User: How does a binder cover a surface where greasy side chains lie among acidic ones, without burying a charge unpartnered? The target is a polyketide cyclase from an unclassified Marinomonas, and the design is a 94-residue minibinder.

Target: MIPLTNVSLSIEQDIDTVFAYATNLENYANWFEGVIDIKSANNLGQFELGKTYQETLLINGQQAMLTIQVHECSQPNLFVTQGDLAGFLPQMAMSFERLAEQETLFHLAYASRETTIAKDDAFLTPLKADLTVRAQKAVLNLKSILESN

Starting binder: GKATLLAFIRTKKKNIEEVIKKVKEIVEEERKKLKEGESINLKIEVREEEAVIIIFILVYAEAETVEKIGNEIYEYAKSIGAEVVVFIFYDDSN

The predicted pose of the binder on its target:
């Protein structure tokens, strides 16, 4: 797997509240810019492997849709999803560490499961840069939401 | 200002020679129009076990040029029923 970006920050909230909010991907559009909408696409629960969502992205003025599937879930510490967008194979990983009763260290990481073409930095460098900016903004938004009253 | 395009096209192997030929034509025609400091690069991967090809296109040029090329790629891929995604990243400093 080829890493694209990772970001982390501390959220002044208990780990179970952080985990429940962040891993409910129907909330994703509330904190990650560029996600227009994301809806549950099967009858599995939020924490179940194989839970599936239909995500609508705004990419350069055009809507794009992809299916996201929960690949790993170890509550309250780890949540991993995988997608496929025309051969771009993103993986998103959220990890959570309890620093104190009301303080959680949140990690957000993106990687490419596509490894043949991804070895060429020229192809992924602009995506890595853009995704880093987006991820940095996203975790600040998530922190703001979770620390509001 | 400048922009970067990254496109992915995935299609079934049965159309491979025609798709490769047409994508190469698009890339070569657009390369002729590029200014100094602009570029267009093409990579093609054949996945025999999945019976598909994946085409990767990288463009660095003026935003208007990038958008035009992106539309050409998108419309061609749609016309043949291929899966396609086109990312455009705008460079504010250039």
């Amino acid at each position: 797997m080829i890493p694209l970006t990772n970001v982390s920050l501390s959220i002044e909230q208990d780990i179970d509240t952080v985990f429940a909010y962040a891993t409910n991907l129907e909330n994703y559009a509330n904190w990650f810019e560029g996600v227009i909408d994301i809806k549950s696409a099967n009858n599995l629960g939020q924490f179940e492997l194989g839970k599936t969502y239909q995500e609508t992205l705004l990419i350069n003025g055009q809507q794009a849709m992809l299916t996201i599937q929960v690949h790993e879930c170890s509550q309250p510490n780890l949540f991993v999803t995988q997608g496929d967008l025309a051969g771009f194979l993103p993986q998103m990983a959220m990890s959570f560490e309890r620093l104190a009763e009301q303080e959680t260290l949140f990690h957000l990481a993106y990687a490419s499961r596509e490894t043949t073409i991804a070895k060429d930095d020229a192809f992924l460098t602009p995506l890595k840069a853009d995704l880093t900016v987006r991820a940095q903004k996203a975790v600040l938004n998530l922190k703001s939401i979770l620390e509001s009253n | 200002g400048k922009a970067t395009l990254l496109a992915f096209i995935r299609t079934k192997k049965k159309n491979i020679e025609e798709v490769i030929k047409k994508v190469k034509e698009i890339v070569e025609e657009e390369r002729k129009k590029l200014k100094e400091g602009e570029s267009i690069n093409l990579k093609i991967e054949v996945r025999e076990e999945e019976a598909v090809i994946i085409i990767f296109i990288l463009v660095y040029a003026e935003a208007e040029t990038v958008e035009k090329i992106g539309n050409e790629i998108y419309e061609y891929a749609k016309s043949i029923g291929a899966e396609v995604v086109v990312f455009i990243f705008y460079d504010d400093s250039n």

Reply: The binder lays a four-stranded sheet across target Phe88, Phe123 and Leu127, while its arginines pair with target Asp84 and Glu114. All structures and binding outcomes here are computed, not measured. Each variant mutates the template, meaning the best binder so far, and is compared with it.

User: What does phenylalanine 87 to histidine do?

Reply: It scores below the template. On strand 4, binder Phe87 rests against target Ile59 and Phe88, whereas histidine keeps only Ile59. The smaller, more polar ring probably suits this hydrophobic patch less well.

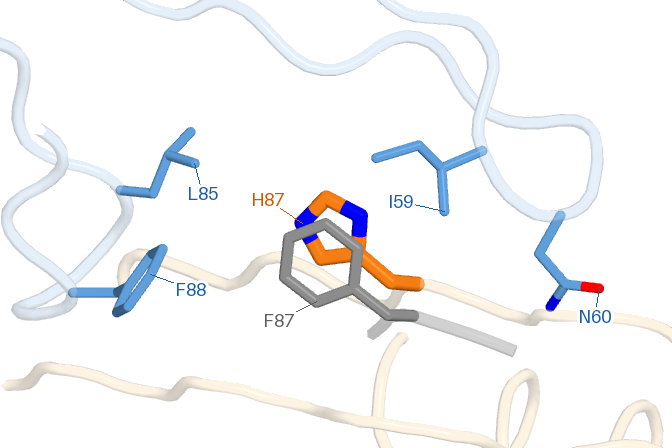
Phenylalanine 87 (gray) to histidine (orange), with target Ile59, Asn60, Leu85 and Phe88 in blue. The close-ups each come from a single predicted structure, whose polar contacts are dashed; some don't hold up in repeat predictions, and the text doesn't count them.

User: And glutamate 48 to proline?

Reply: The variant ranks about level. Neither side chain makes a lasting contact with the target from this loop, and the template stays.

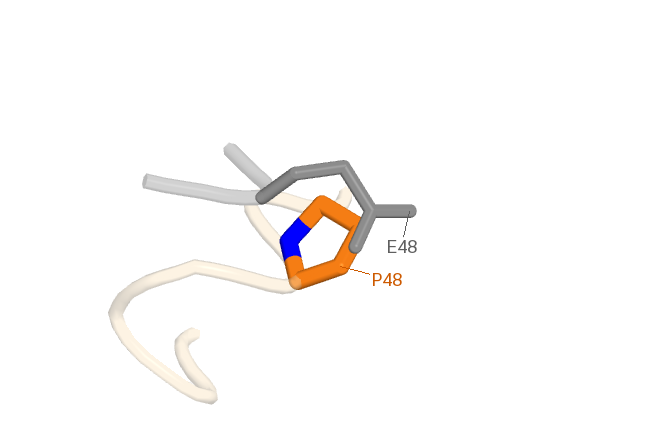
Glutamate 48 to proline, with no target residue near enough to draw.

User: Glutamate 83 to tyrosine with isoleucine 88 to tyrosine?

Reply: This strand 4 pair ranks lower. Both positions keep their contacts, and binder Tyr83 adds a hydrogen bond to the backbone of target Met65. Binder Arg47, however, loses its salt bridge to target Glu114, which may outweigh the additions.

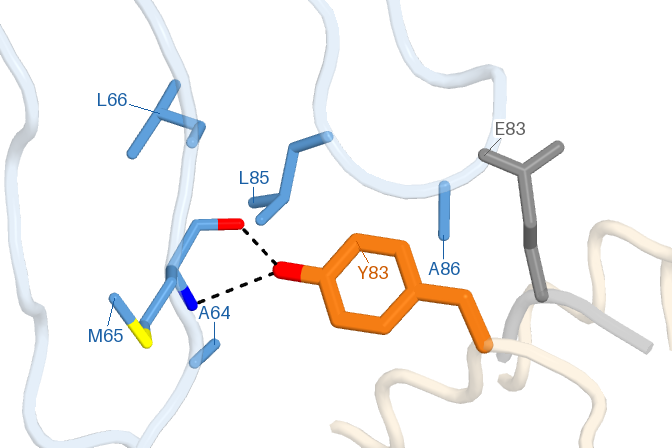
Glutamate 83 to tyrosine, beside target Met65 and Ala86.

User: Phenylalanine 8 to isoleucine with phenylalanine 56 to leucine?

Reply: Together they score above the template, and both are carried forward. Position 8, on strand 1, keeps target Phe88 and trades Ala86 for Ile117. Position 56, on strand 3, still meets target Ile117 and Phe123. The binder shifts, moving its Arg10 from target Asp84 to Glu114. Smaller hydrophobic side chains may let the sheet settle better, though neither mutation is tested alone.

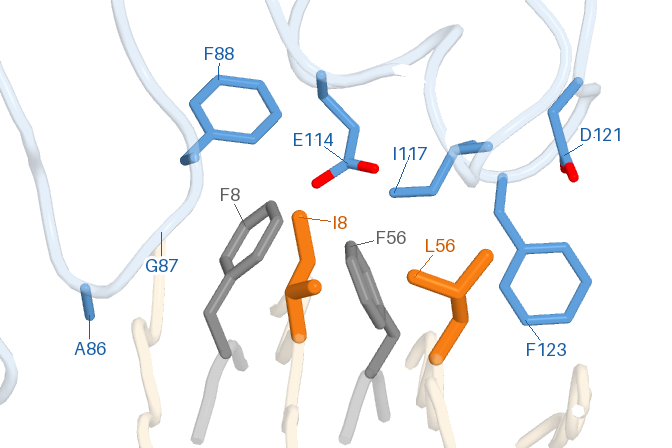
Phenylalanine 8 to isoleucine and phenylalanine 56 to leucine, with target Phe88, Ile117 and Phe123.

User: What about isoleucine 8 to alanine with glutamate 83 to methionine?

Reply: That ranks far lower. Methionine removes a negative charge near target Asp84, and alanine keeps target Phe88 but exchanges Ile117 for Ala86 as the binder moves. Alanine may be too small here, although either mutation could be responsible.

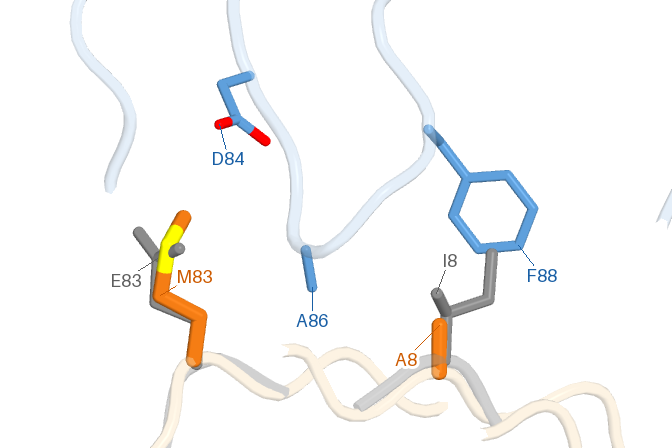
Isoleucine 8 to alanine and glutamate 83 to methionine near target Asp84, Ala86 and Phe88, with the old binder overlaid on the new pose.

User: Leucine 58 to phenylalanine?

Reply: The variant scores below the template. From strand 3, leucine touches target Phe123 and Pro126, while the ring lies against target Asp120 in a shifted pose. Exchanging nonpolar partners for an acidic one is a plausible cost.

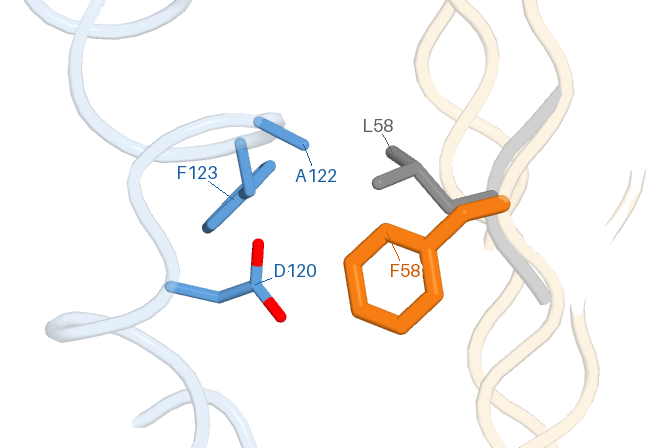
Leucine 58 to phenylalanine near target Asp120 and Phe123, with the old binder overlaid on the new pose.

User: Valine 84 to isoleucine?

Reply: The ranking hardly moves, so valine stays. Either strand 4 residue only grazes target Ala86, apparently leaving the extra carbon little to do.

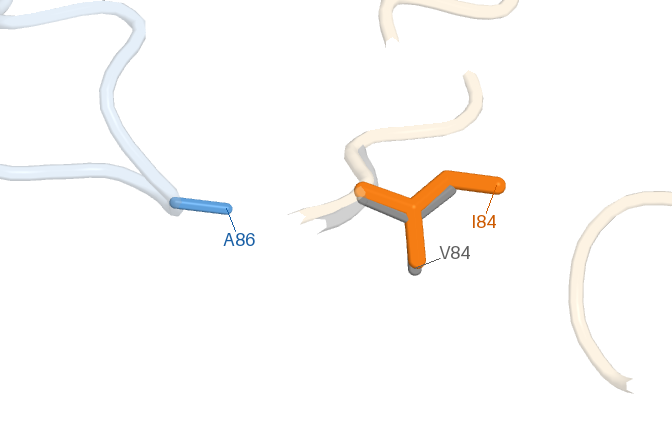
Valine 84 to isoleucine, beside target Ala86.

User: Tyrosine 74 to tryptophan with phenylalanine 89 to leucine?

Reply: They score far below the template. On helix 2, tyrosine only brushes target Asn60, whereas tryptophan hydrogen-bonds to target Gln62. On strand 4, leucine keeps target Pro126, Leu127 and Asp130 and adds Phe123. The binder shifts, but these local contacts do not explain the drop.

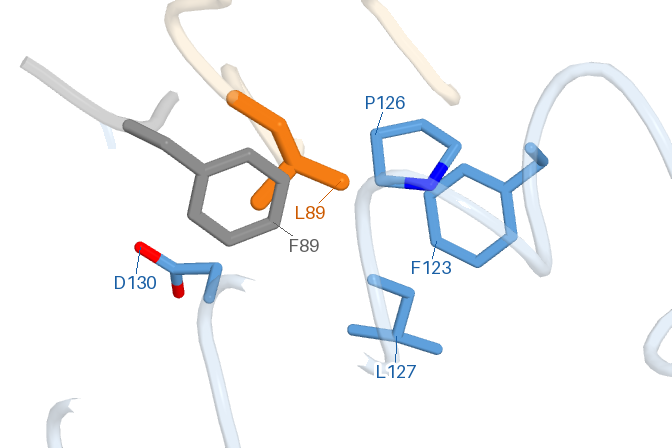
Phenylalanine 89 to leucine, with target Phe123, Pro126, Leu127 and Asp130.

User: Arginine 10 to leucine with leucine 58 to valine?

Reply: This variant ranks much lower. Position 10, on strand 1, gives up its salt bridge to target Glu114 and touches Ala86, while valine keeps target Phe123 but loses Pro126. Both the lost charge pair and the reduced packing may contribute.

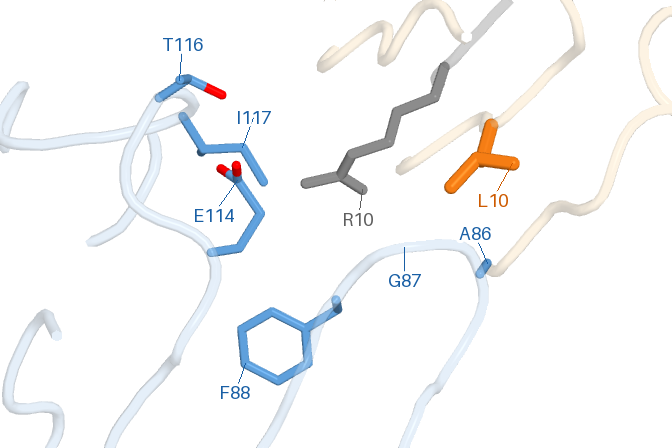
Arginine 10 to leucine, with target Ala86, Gly87 and Glu114.

User: And arginine 10 to valine alone?

Reply: It ranks lower. Arginine reaches target Gly87 and Glu114, but valine finds no stable partner, and binder Phe87 loses target Phe88. This suggests that length, positive charge or both matter here.

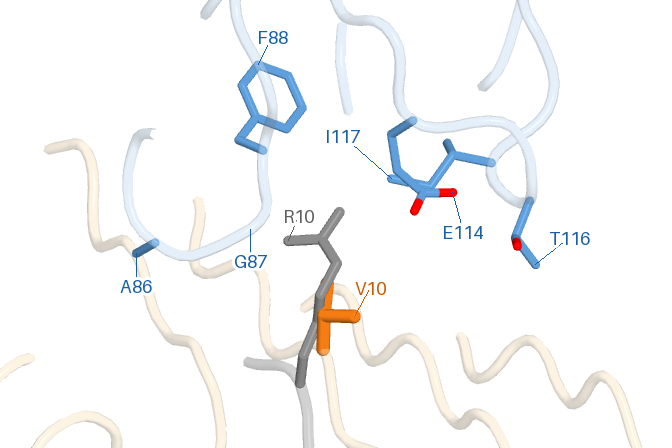
Arginine 10 to valine, with target Gly87, Phe88 and Glu114.

User: Alanine 51 to aspartate with leucine 56 to phenylalanine?

Reply: The pair scores about even and is not kept. Position 51, on strand 3, stays clear of the target, and the restored ring meets target Ile117 and Phe123 as leucine does. That hints that binder Ile8 matters more to the earlier gain, though the aspartate clouds the comparison.

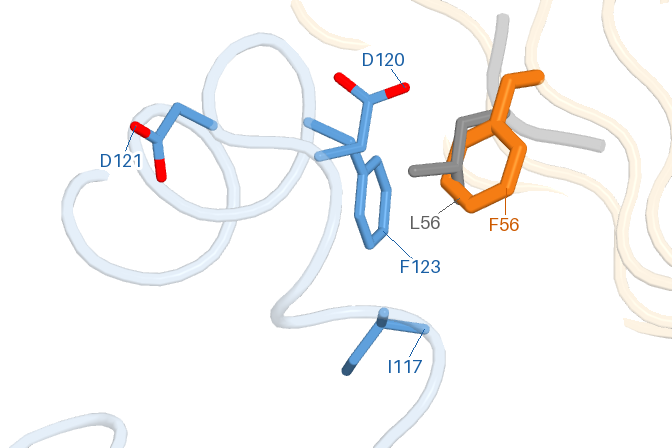
Leucine 56 to phenylalanine, with target Ile117 and Phe123.

User: Isoleucine 57 to valine?

Reply: Its rank is essentially unchanged, and isoleucine stays. Both strand 3 residues merely skim target Phe123.

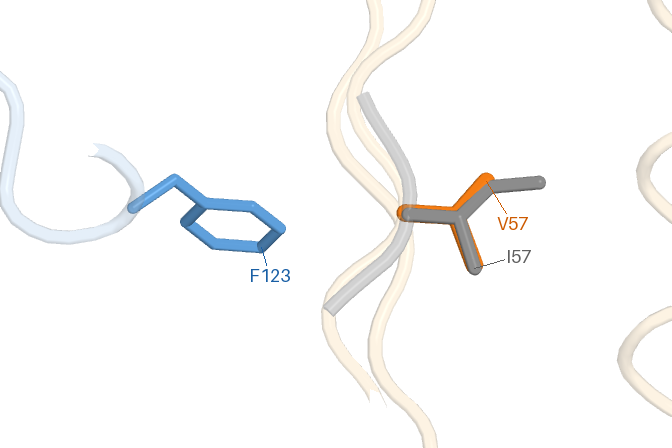
Isoleucine 57 to valine, beside target Phe123.

User: Asparagine 41 to methionine with leucine 56 to lysine?

Reply: These score far below the template. Position 41, on strand 2, loses target Phe123. Lysine keeps that ring and bonds to target Glu114 and Thr116, but both it and binder Ile54 lose target Ile117. The new polar bonds may not repay placing a charge in a hydrophobic patch, though the methionine could share the blame.

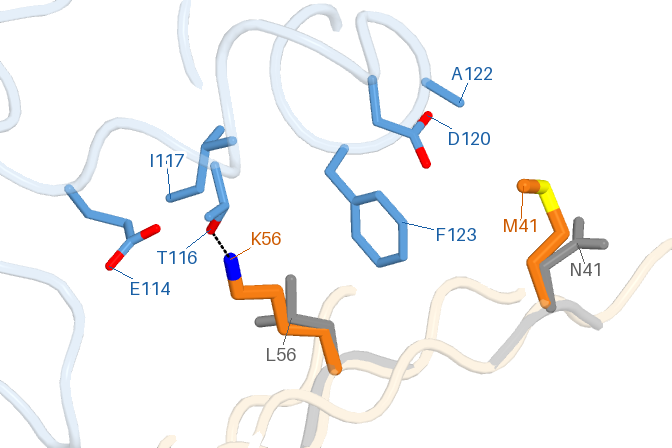
Asparagine 41 to methionine and leucine 56 to lysine near target Glu114, Ile117 and Phe123, with the old binder overlaid on the new pose.

User: Lysine 43 to leucine with arginine 47 to aspartate?

Reply: The result ranks far lower. On strand 2, position 43 loses its salt bridge to target Asp121. Position 47 loses a hydrogen bond to the backbone of target Thr115 and brings a negative charge near target Glu114. Both changes probably make this strand a poorer match for the acidic loop opposite.

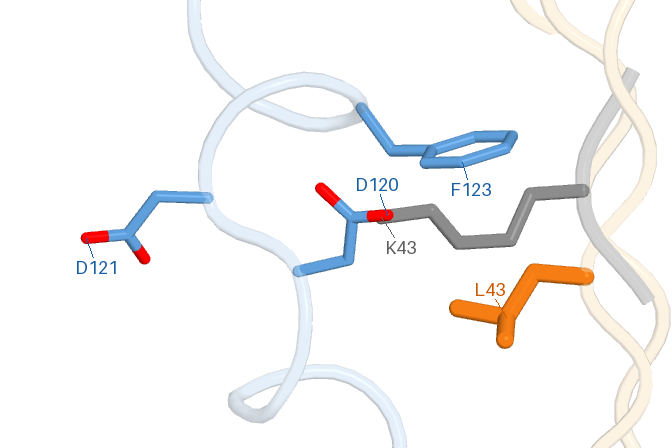
Lysine 43 to leucine, with target Asp120, Asp121 and Phe123.

User: Phenylalanine 89 to tyrosine?

Reply: Tyrosine scores below phenylalanine. Both rings meet target Pro126, Leu127 and Asp130, so the contacts offer no clear reason. Partly burying the hydroxyl is one possible cost.

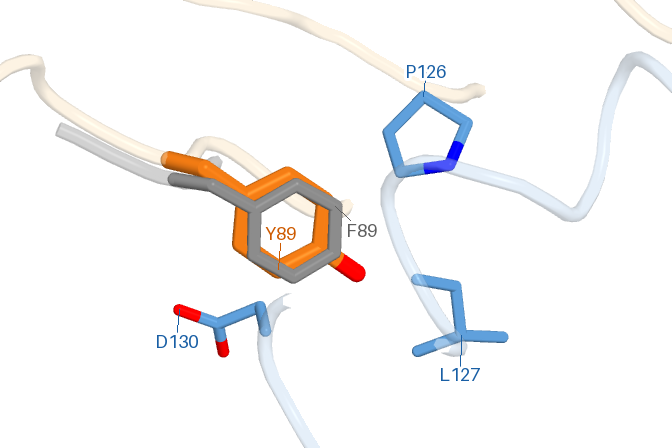
Phenylalanine 89 to tyrosine, with target Pro126, Leu127 and Asp130.

User: Glutamate 45 to lysine?

Reply: It ranks higher and becomes the template. On strand 2, glutamate sits near the like charge of target Asp121. Lysine instead forms a salt bridge with target Asp120 and lies along target Thr116, hydrogen-bonding to its backbone. The binder shifts, returning its Arg10 to target Asp84. Replacing repulsion with attraction likely explains the gain.

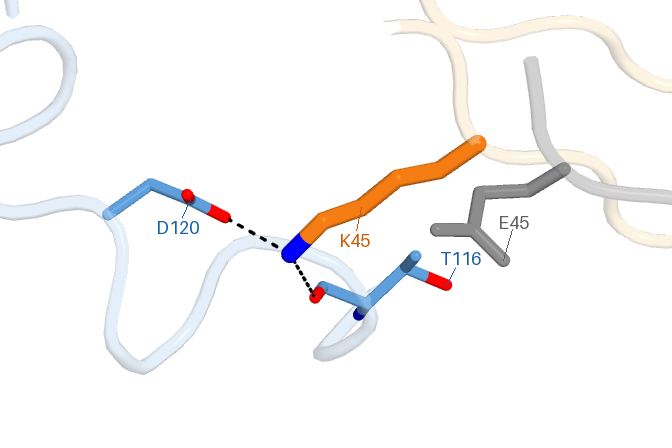
Glutamate 45 to lysine near target Thr116 and Asp120, with the old binder overlaid on the new pose.

User: Lysine 43 to arginine with leucine 58 to phenylalanine?

Reply: That combination scores far below the template. Position 43 moves from target Asp120 to Asp121 and the Thr116 backbone, while binder Lys45 loses its bonds to Asp120 and Thr116. Phenylalanine presses on target Phe123, which leucine now only grazes. Arginine may displace its neighbor, but phenylalanine at 58 also ranks lower alone on the earlier template, so the cause is unsettled.

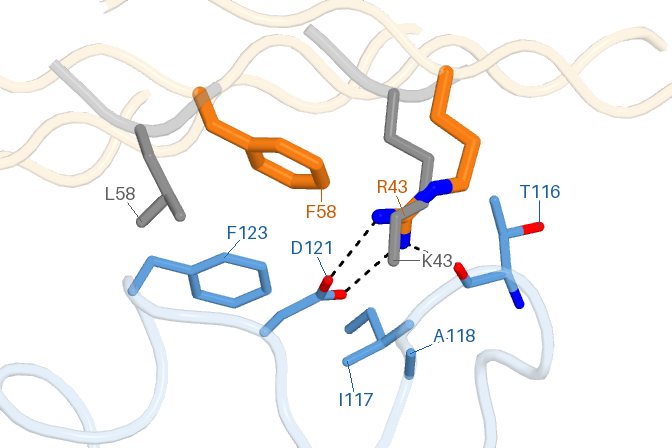
Lysine 43 to arginine and leucine 58 to phenylalanine near target Thr116, Asp121 and Phe123, with the old binder overlaid on the new pose.

User: Which design ranks highest overall?

Reply: The one combining phenylalanine 8 to isoleucine, phenylalanine 56 to leucine and glutamate 45 to lysine. It ranks far higher than the start, and its interface is predicted with confidence.

Final binder: GKATLLAIIRTKKKNIEEVIKKVKEIVEEERKKLKEGESINLKIKVREEEAVIIILILVYAEAETVEKIGNEIYEYAKSIGAEVVVFIFYDDSN

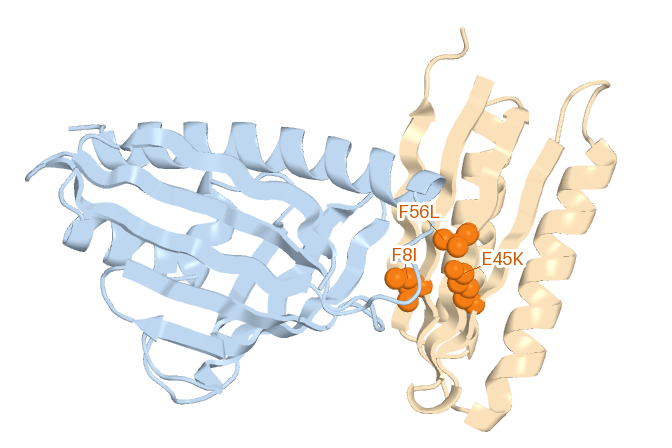
The final complex, with the target pale blue, the binder pale orange and side chains that differ from the start as orange spheres.

User: What does this target want from a binder?

Reply: The predictions favor a hydrophobic sheet face with carefully sized side chains. Binder Ile8 meets target Phe88, and leucine at 56, or apparently phenylalanine, covers target Ile117 and Phe123. Phenylalanine is preferred at 87, against target Ile59, and at 89, against target Pro126 and Leu127. Between them, binder Ile88 makes a backbone hydrogen bond to target Asn60.

They also favor long, positive side chains facing the target's acids: binder Arg10 for Asp84, Lys43 and Lys45 for Asp120, and Arg47 for Glu114.

Single mutations argue against histidine at binder position 87, tyrosine at 89, phenylalanine at 58, valine at 10 and glutamate at 45. Paired mutations warn, less certainly, against alanine at 8, lysine at 56, aspartate at 47 and replacing Lys43. An added hydrogen bond does not by itself improve predicted binding, particularly when existing packing or charge pairs are lost along the way.